# A helical minibinder against a Eubacterium DNA transformation protein

The binder covers the C-terminal end of a DNA transformation protein from Eubacterium, whose sequence here may be a single domain. This surface consists of a helix lined with glutamates, followed by a more hydrophobic stretch of methionine, tyrosine and leucine that runs into the tail of the chain.

Target sequence: MNELDQIKELHDMLNIGLGFEKDLKKVGINTPDELRKVGSKEAFLRLKRGGVQNLNLNKLAALEGAIRNVKKYALDESTREDMEEFYMTYEL

The binder has 80 residues and lays two helices against this surface.

Starting sequence: HLGPGERRALESRRRELRRILRDQRATLVDLHSFIKQQEAADKAGSRAGVRAQQAFDDLSAKLAVLKAEYFRIKAILKAN

Modelled complex:
């Protein structure tokens, strides 16, 4: 598994590019392990509180997919419903 | 323990609540964005800023009741 051991940067994770990595680092989430420990929902809230623009359900799904190592559009139905539920009910 | 009729009623109410919360999310987000714009422009005390804050608070209060009911129903369905 040596090549998978080389997911060292956030932008090496699925669904996360250099721009999203920059945003995550602004809010103190610097590594894939940190993102996995924080979780998609709390990471999303930190991004919101940190003033990051253009946060939407796609970005929430991108975070969850990155943590699960799947493309955001390949999340299963129950996970997609959970992300939608959080998105429509989180405190602003 | 839920009977089948009770389960169906709770599931139906959960769908209804999800629809209402989803439909009103855009309004709440738009109000929040406008309020933040007013604050950044030092216009929170303007007529438009005050009205937007009142509308946001009113809608937030109404939706808070529905959110509590939604999560209560979800917990019941998960436990059964």
């Amino acid at each position: 598994m040596n090549e998978l051991d080389q997911i060292k940067e956030l932008h090496d994770m699925l669904n996360i590019g250099l721009g999203f990595e920059k945003d995550l680092k602004k809010v103190g989430i610097n590594t894939p392990d940190e993102l996995r420990k924080v979780g998609s929902k709390e990471a999303f809230l930190r991004l919101k509180r940190g003033g990051v623009q253009n946060l939407n359900l796609n970005k929430l799904a991108a975070l969850e997919g990155a943590i699960r190592n799947v493309k955001k559009y390949a999340l299963d139905e129950s996970t997609r419903e959970d992300m939608e539920e959080f998105y429509m009910t989180y405190e602003l | 323990h839920l009977g089948p009729g009770e389960r169906r009623a709770l599931e139906s109410r959960r769908r209804e609540l999800r629809r209402i919360l989803r439909d009103q999310r855009a309004t709440l987000v738009d109000l929040h964005s406008f309020i933040k714009q007013q604050e950044a422009a030092d216009k929170a005390g303007s007529r438009a800023g005050v009205r937007a804050q009142q509308a946001f608070d009113d809608l937030s209060a109404k939706l808070a009741v529905l959110k509590a009911e939604y999560f209560r129903i979800k917990a019941i369905l998960k436990a059964n």

Every structure and effect described here is predicted, and none rests on a binding measurement. Each design is made from the best one so far, called the incumbent, and compared with it. Target residues are labelled as such; all others belong to the binder.

## R25K/L63H

Applied to the starting design, R25K/L63H is predicted to favor binding. On helix 1, Arg25 hydrogen-bonds to the backbone of target Tyr87 and Tyr90. Lys25 keeps only the second bond but still lies against target Tyr87, Met88 and Tyr90, while positions 25 and 28 loosen from target Leu92.

On helix 2, Leu63 has no steady partner, whereas His63 hydrogen-bonds to the backbone of target Met88. This added polar anchor may explain the gain, though neither change is tested alone. The design becomes the incumbent.

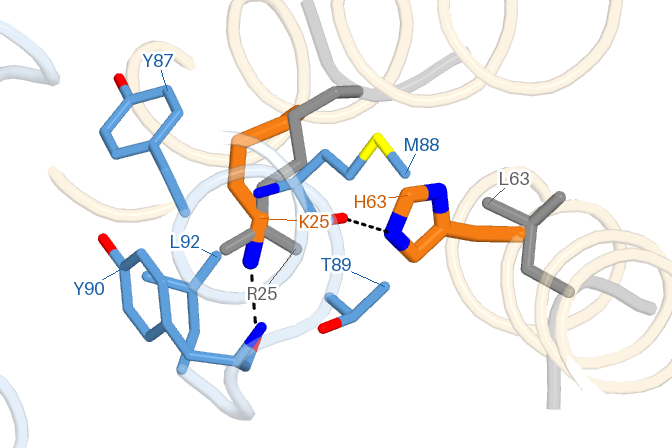
R25K/L63H beside target Tyr87, Met88, Tyr90 and Leu92, with old side chains in gray, new ones in orange and target residues in blue. These views use one predicted model apiece and draw its polar contacts as dashes; the description keeps to bonds found in a majority of the models.

## L21R/K74R

Carrying L21R/K74R, the binder forms a predicted interaction that roughly matches the incumbent's. Arg21 keeps the leucine's contact with target Met88 and adds a salt bridge to target Glu85. That glutamate, however, loses its links to position 74 and Tyr70. One set of polar contacts seems to be traded for another, and the incumbent stays.

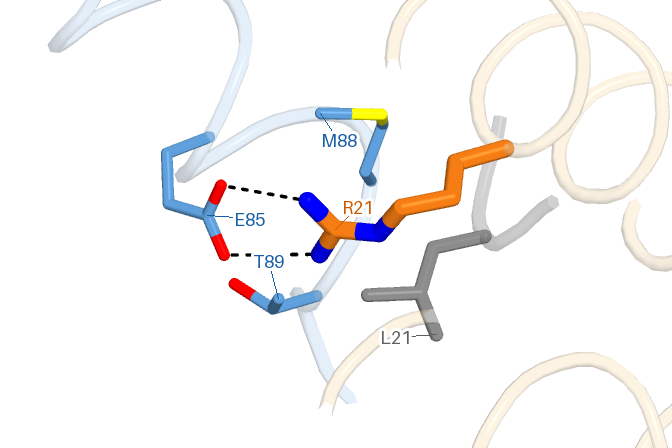
L21R with target Glu85, Met88 and Thr89.

## L28F/F71I

L28F/F71I against the incumbent gives a large predicted advantage to the incumbent. Phe28 rests on target Leu92, which Leu28 only grazes, but Ile71 loses the contacts of Phe71 with target Glu85 and Thr89. The shorter, branched side chain probably cannot span the gap that the ring fills, although Phe28 may carry a cost too.

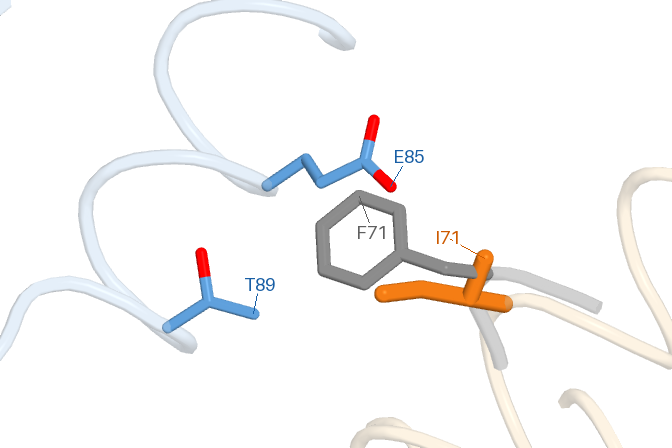
F71I with target Glu85 and Thr89.

## K25V/F71N

Applied to the incumbent, K25V/F71N strongly disfavors predicted binding. The changes replace Lys25, which reaches target Tyr87, Met88 and Tyr90, and Phe71, which covers target Glu85 and Thr89. The variant cannot be placed reliably on the target, so its contacts are unknown. Shortening a contact residue on each helix plausibly removes too much support.

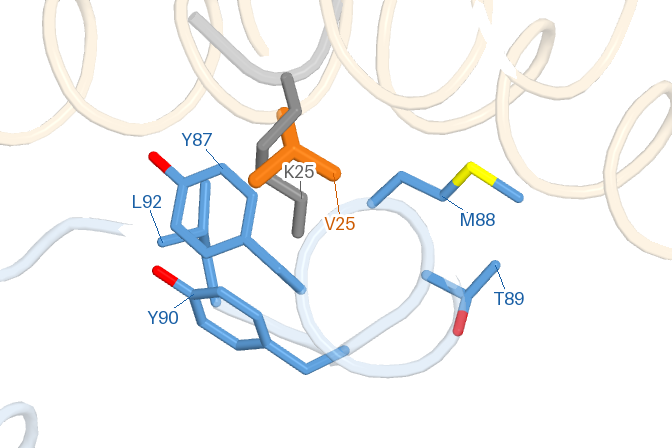
K25V, with the variant laid onto the incumbent's pose, near target Tyr87, Met88 and Tyr90.

## V29F/F56M

With V29F/F56M, the modelled interaction is far weaker than the incumbent's. Val29 sits at the fringe of target Lys48, Tyr90 and Leu92, and Phe56 leans on that same leucine. Again no trustworthy arrangement of the complex emerges, so crowding by Phe29 and loss of the Phe56 ring are only possible causes.

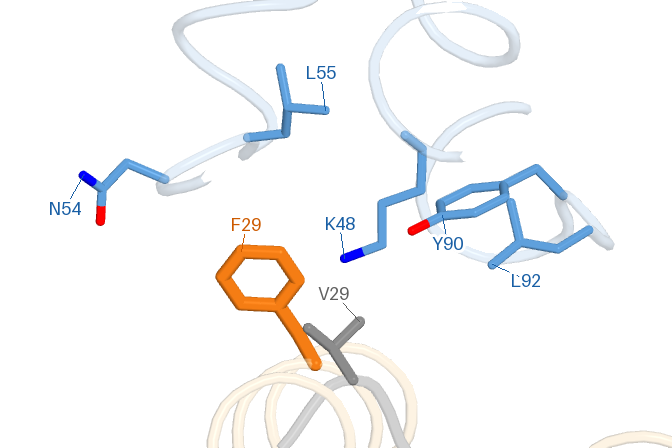
V29F with target Lys48, Tyr90 and Leu92.

## R18E/Y70F

Comparing R18E/Y70F with the incumbent, predicted binding heavily favors the incumbent. Arg18, on helix 1, forms a salt bridge with target Glu84 and a hydrogen bond to the backbone of target Glu81. Glu18 loses both and brings negative charge to an acidic surface, where repulsion is likely. Phe70 lacks the hydroxyl that links Tyr70 to target Glu85. Both new residues touch only target Met88, and their costs cannot be separated.

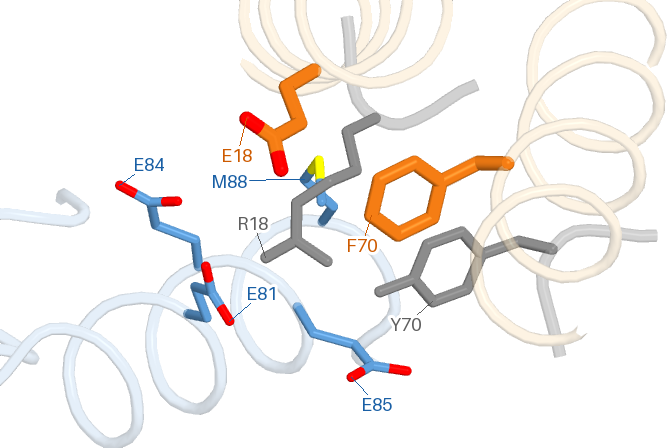
R18E/Y70F with target Glu81, Glu84, Glu85 and Met88.

## R18Q/V29D

Introducing R18Q/V29D is predicted to disfavor binding sharply. Gln18 stays against target Met88 but gives up the arginine's polar links to target Glu81 and Glu84. Asp29 gains a salt bridge to target Lys48 and a hydrogen bond to target Tyr90, while Phe56 comes off target Leu92. The new bonds apparently fail to repay these losses and the cost of stripping water from a carboxylate.

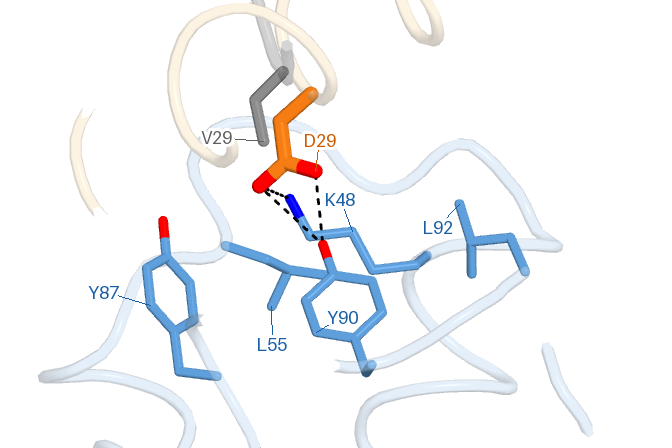
V29D with target Lys48, Tyr90 and Leu92.

## R18L/L21I

Carrying R18L/L21I, the binder is expected to hold the target more weakly than the incumbent does. Both new side chains touch target Met88, as the old ones do, but the polar bonds of Arg18 are gone. His63 and Tyr70 also lose contact with that methionine, while Arg22 gains it, and Lys25 swaps packing against target Tyr87 for a backbone bond. Isoleucine branches close to the backbone and may disturb the local fit. The incumbent stays.

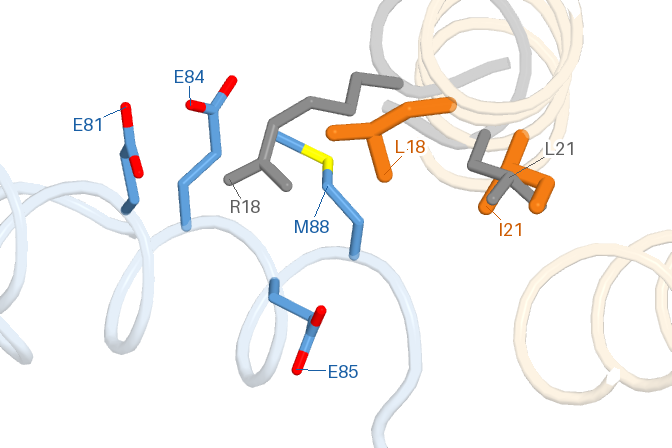
R18L/L21I with target Glu81, Glu84, Glu85 and Met88.

## R18L/A26K

R18L/A26K against the incumbent gives a large predicted advantage to the variant. Here Leu18 replaces the arginine's polar bonds with packing across target Glu81, Glu84 and Met88. Arg14 gains a salt bridge to target Glu81, and Arg22 settles against target Leu57 and Glu84, although Lys67 loses a backbone bond to target Thr89. Lys26 merely brushes target Tyr87, where Ala26 has no steady contact.

Since R18L also appears in the previous, weaker design, the accompanying change matters. Keeping Leu21 may let Leu18 seat properly, and Lys26 restores the positive charge lost with Arg18. This design becomes the incumbent.

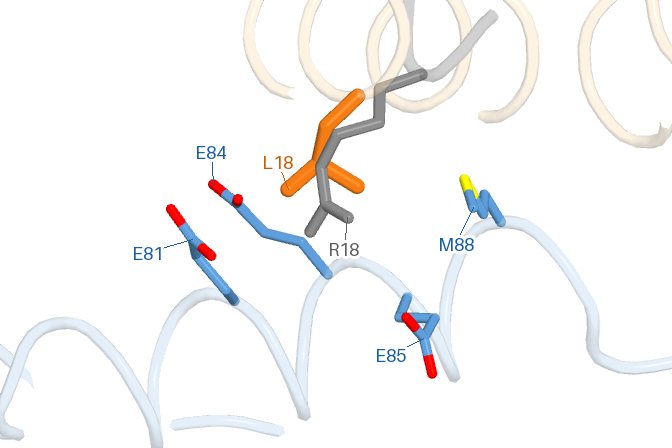
R18L with target Glu81, Glu84, Glu85 and Met88.

## R15E/H32S

Applied to the new incumbent, R15E/H32S greatly disfavors computed binding. Reversing the charge at position 15 breaks its salt bridge to target Glu77. Nearby, Arg14 lets go of target Glu81, and Leu18 of target Glu81 and Glu84. Further along helix 1, the small Ser32 fails to reach target Leu92 as His32 does. The interface seems to loosen at both ends.

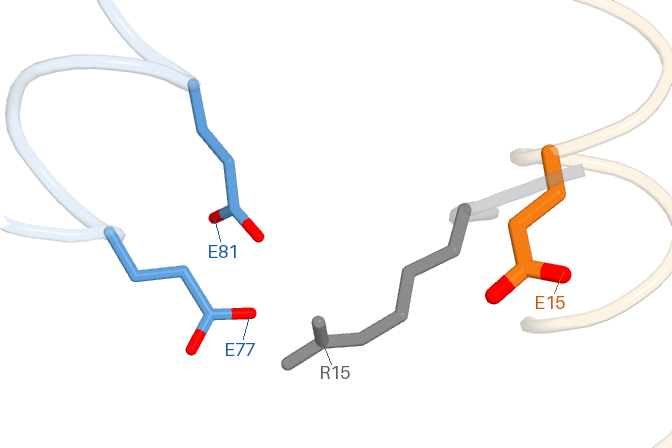
R15E with target Glu77 and Glu81.

## R15K/R22V

With R15K/R22V, the binder forms a stronger predicted interaction than the incumbent. Lys15 preserves the salt bridge to target Glu77. Val22 still rests on target Glu84 but gives up the arginine's salt bridge there and its contact with target Leu57. Meanwhile Lys26 settles onto target Tyr87 and Lys67 onto target Met88. A compact residue at 22 may allow a closer fit, though its effect is not isolated. Both changes are carried forward.

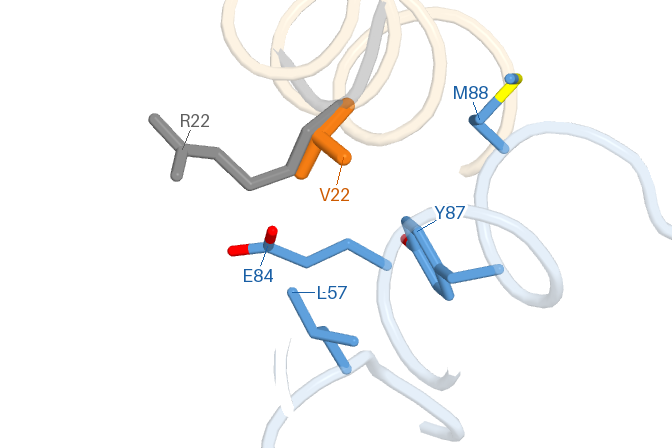
R22V with target Leu57, Glu84, Tyr87 and Met88.

## R14K/K67M

R14K/K67M versus the incumbent is about a tie in predicted binding. Lys14 keeps the salt bridge to target Glu81, and Met67 extends the lysine's contact with target Met88 to target Thr89. Elsewhere, gains such as a hydrogen bond from Tyr70 to target Glu81 appear to balance losses such as the bridge from Lys15 to target Glu77. Neither change is kept.

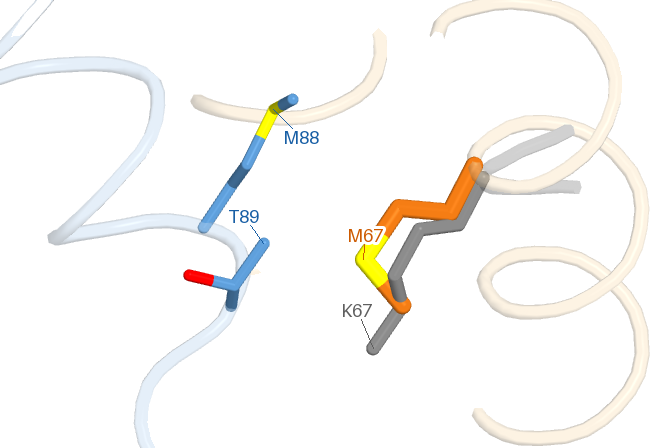
K67M with target Met88 and Thr89.

## L18A/K25L

Made in the incumbent, L18A/K25L is predicted to disfavor binding strongly. Ala18 hardly reaches the surface that Leu18 covers. Leu25 still touches target Tyr87 and Tyr90, but it has no amino group to bond to their backbones, as Lys25 does in this incumbent. It also loses target Met88 and Leu92, and His63 loses its hydrogen bond. Reduced packing and lost backbone bonds probably both contribute.

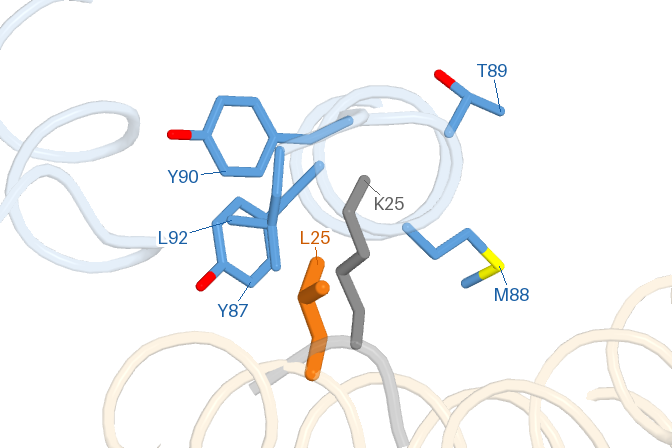
K25L with target Tyr87, Met88, Tyr90 and Leu92.

## K15E/Y70W

Carrying K15E/Y70W, the binder has a weaker modelled interaction than the incumbent. Glu15 again loses the bridge to target Glu77, and again Arg14 and Leu18 part from target Glu81, which suggests that an acid here is repelled. Trp70 spreads over target Glu84, Glu85 and Met88 but lacks the tyrosine's hydrogen bond. The wider contact does not rescue the pair.

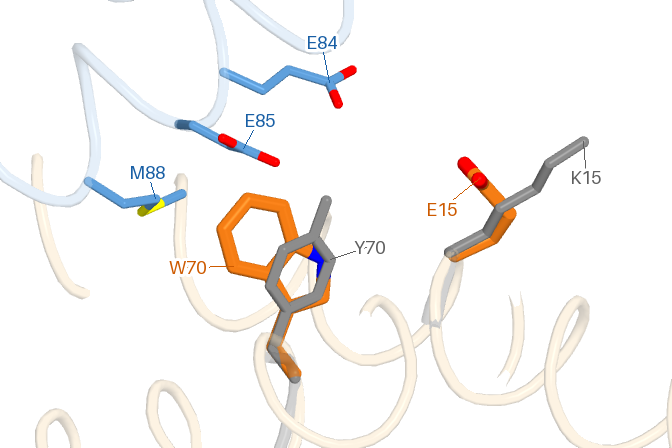
K15E/Y70W, with the old binder laid onto the new pose, showing target Glu84, Glu85 and Met88.

## H32F/K74T

Between H32F/K74T and the incumbent, predicted binding is roughly even. Phe32 lies on target Leu92 as histidine does, so either ring seems to serve. Thr74 drops the salt bridge to target Glu85, but Arg14 picks up that glutamate and Lys15 gains target Glu81. Other basic residues may therefore cover for Lys74. The incumbent stays.

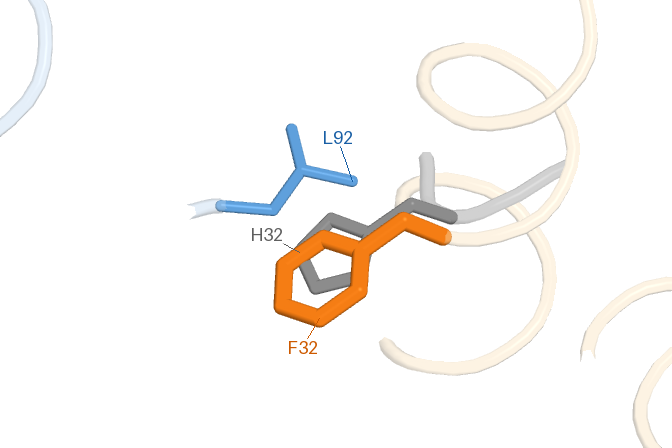
H32F with target Leu92.

## L21A/K25G

Applied to the incumbent, L21A/K25G severely disfavors predicted binding. Gly25 loses all of the lysine's contacts with the target's tail, and Ala21 only skims target Met88. Lys26, His32 and His63 also lose their holds, although Lys67 gains a backbone bond to target Met88. Glycine may additionally destabilize helix 1.

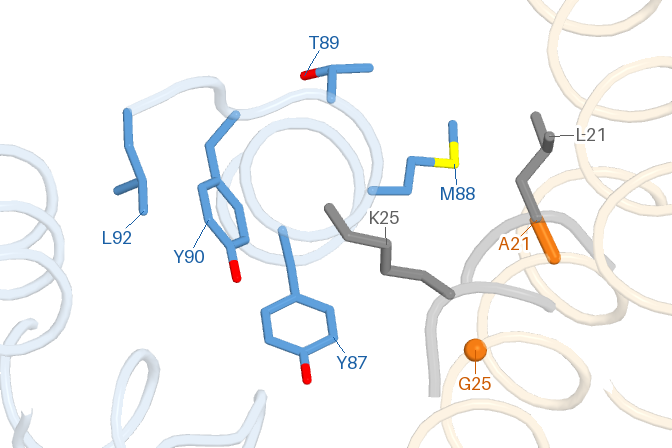
L21A/K25G with target Tyr87, Met88, Tyr90 and Leu92.

## L21A/F71Y

With L21A/F71Y, the computed interaction is about as strong as the incumbent's. Ala21 touches target Met88 here, and Tyr71 keeps the ring's contacts with target Met88 and Thr89, while packing against target Glu85 passes to Leu18. Tolerance of L21A in this design points to K25G as the main cause of the previous loss. Neither change is kept.

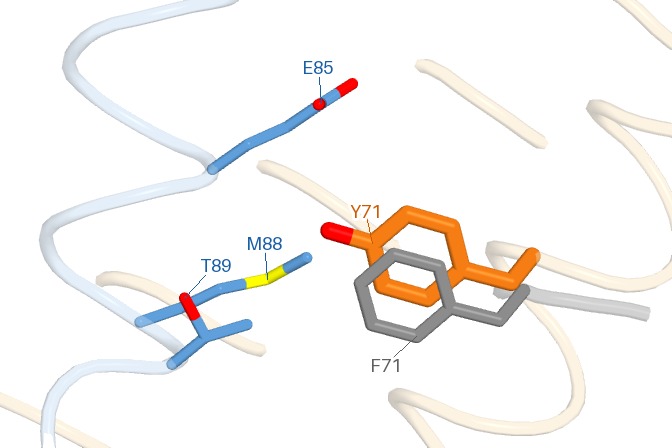
F71Y with target Glu85, Met88 and Thr89.

## L21M/L28Y

L21M/L28Y against the incumbent leaves the predicted advantage with the incumbent. Met21 keeps the contact with target Met88, and Tyr28 meets target Leu92 more fully than Leu28 does. Leu18 and Val22 add packing, while Lys67 leaves target Met88. These contacts do not readily explain the decline.

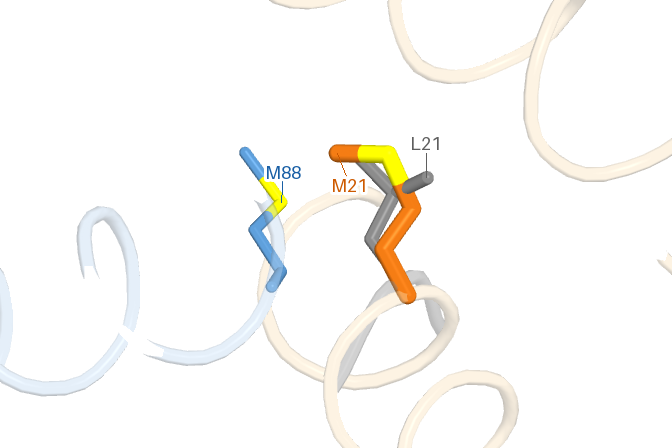
L21M with target Met88.

## R15K/R18L/R22V/R25K/A26K/L63H

The best design overall combines R25K/L63H, R18L/A26K and R15K/R22V. Its interface is modelled with confidence, and its predicted binding is far better than that of the start.

Final sequence: HLGPGERRALESRRKELLRILVDQKKTLVDLHSFIKQQEAADKAGSRAGVRAQQAFDDLSAKHAVLKAEYFRIKAILKAN

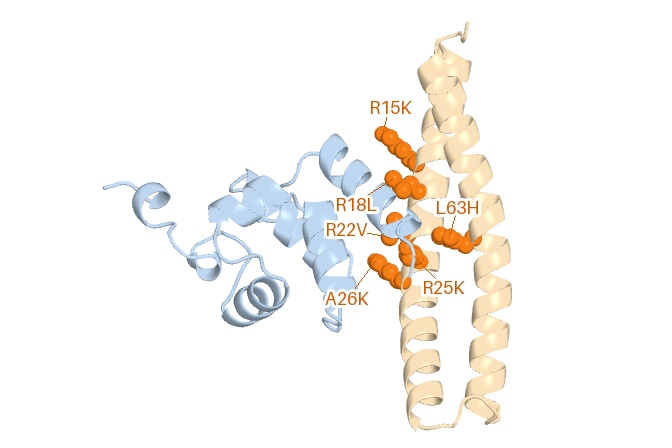
The whole final complex, with the target in pale blue, the binder in pale orange and side chains that differ from the start as orange spheres.

## What this target wants from a binder

Because the changes come in pairs, preferences at single positions are inferences. Along the acidic helix, the predictions favor arginine or lysine at 14 and 15, facing target Glu81 and Glu77. Beside them, the best design uses Leu18 and Val22 to pack against target Glu84, so not every glutamate needs a salt bridge. Tyr70 supplies a hydrogen bond to target Glu85.

Target Met88 is the center of the interface, surrounded by Leu18, Leu21, Lys25, His63, Lys67, Tyr70 and Phe71. Here the predictions favor a long hydrogen-bond donor at 25 and histidine at 63, both reaching the target backbone, with Lys26 against target Tyr87. They also favor phenylalanine or tyrosine at 71, and rings at 32 and 56 against target Leu92. Positions 21, 67 and 74 tolerate some substitution.

Predicted binding falls in designs with acids at 15 or 18, nonpolar residues or glycine at 25, or no ring at 32 or 71. It also falls in those with aromatics at 28 or replacements for Val29, even where these add contacts.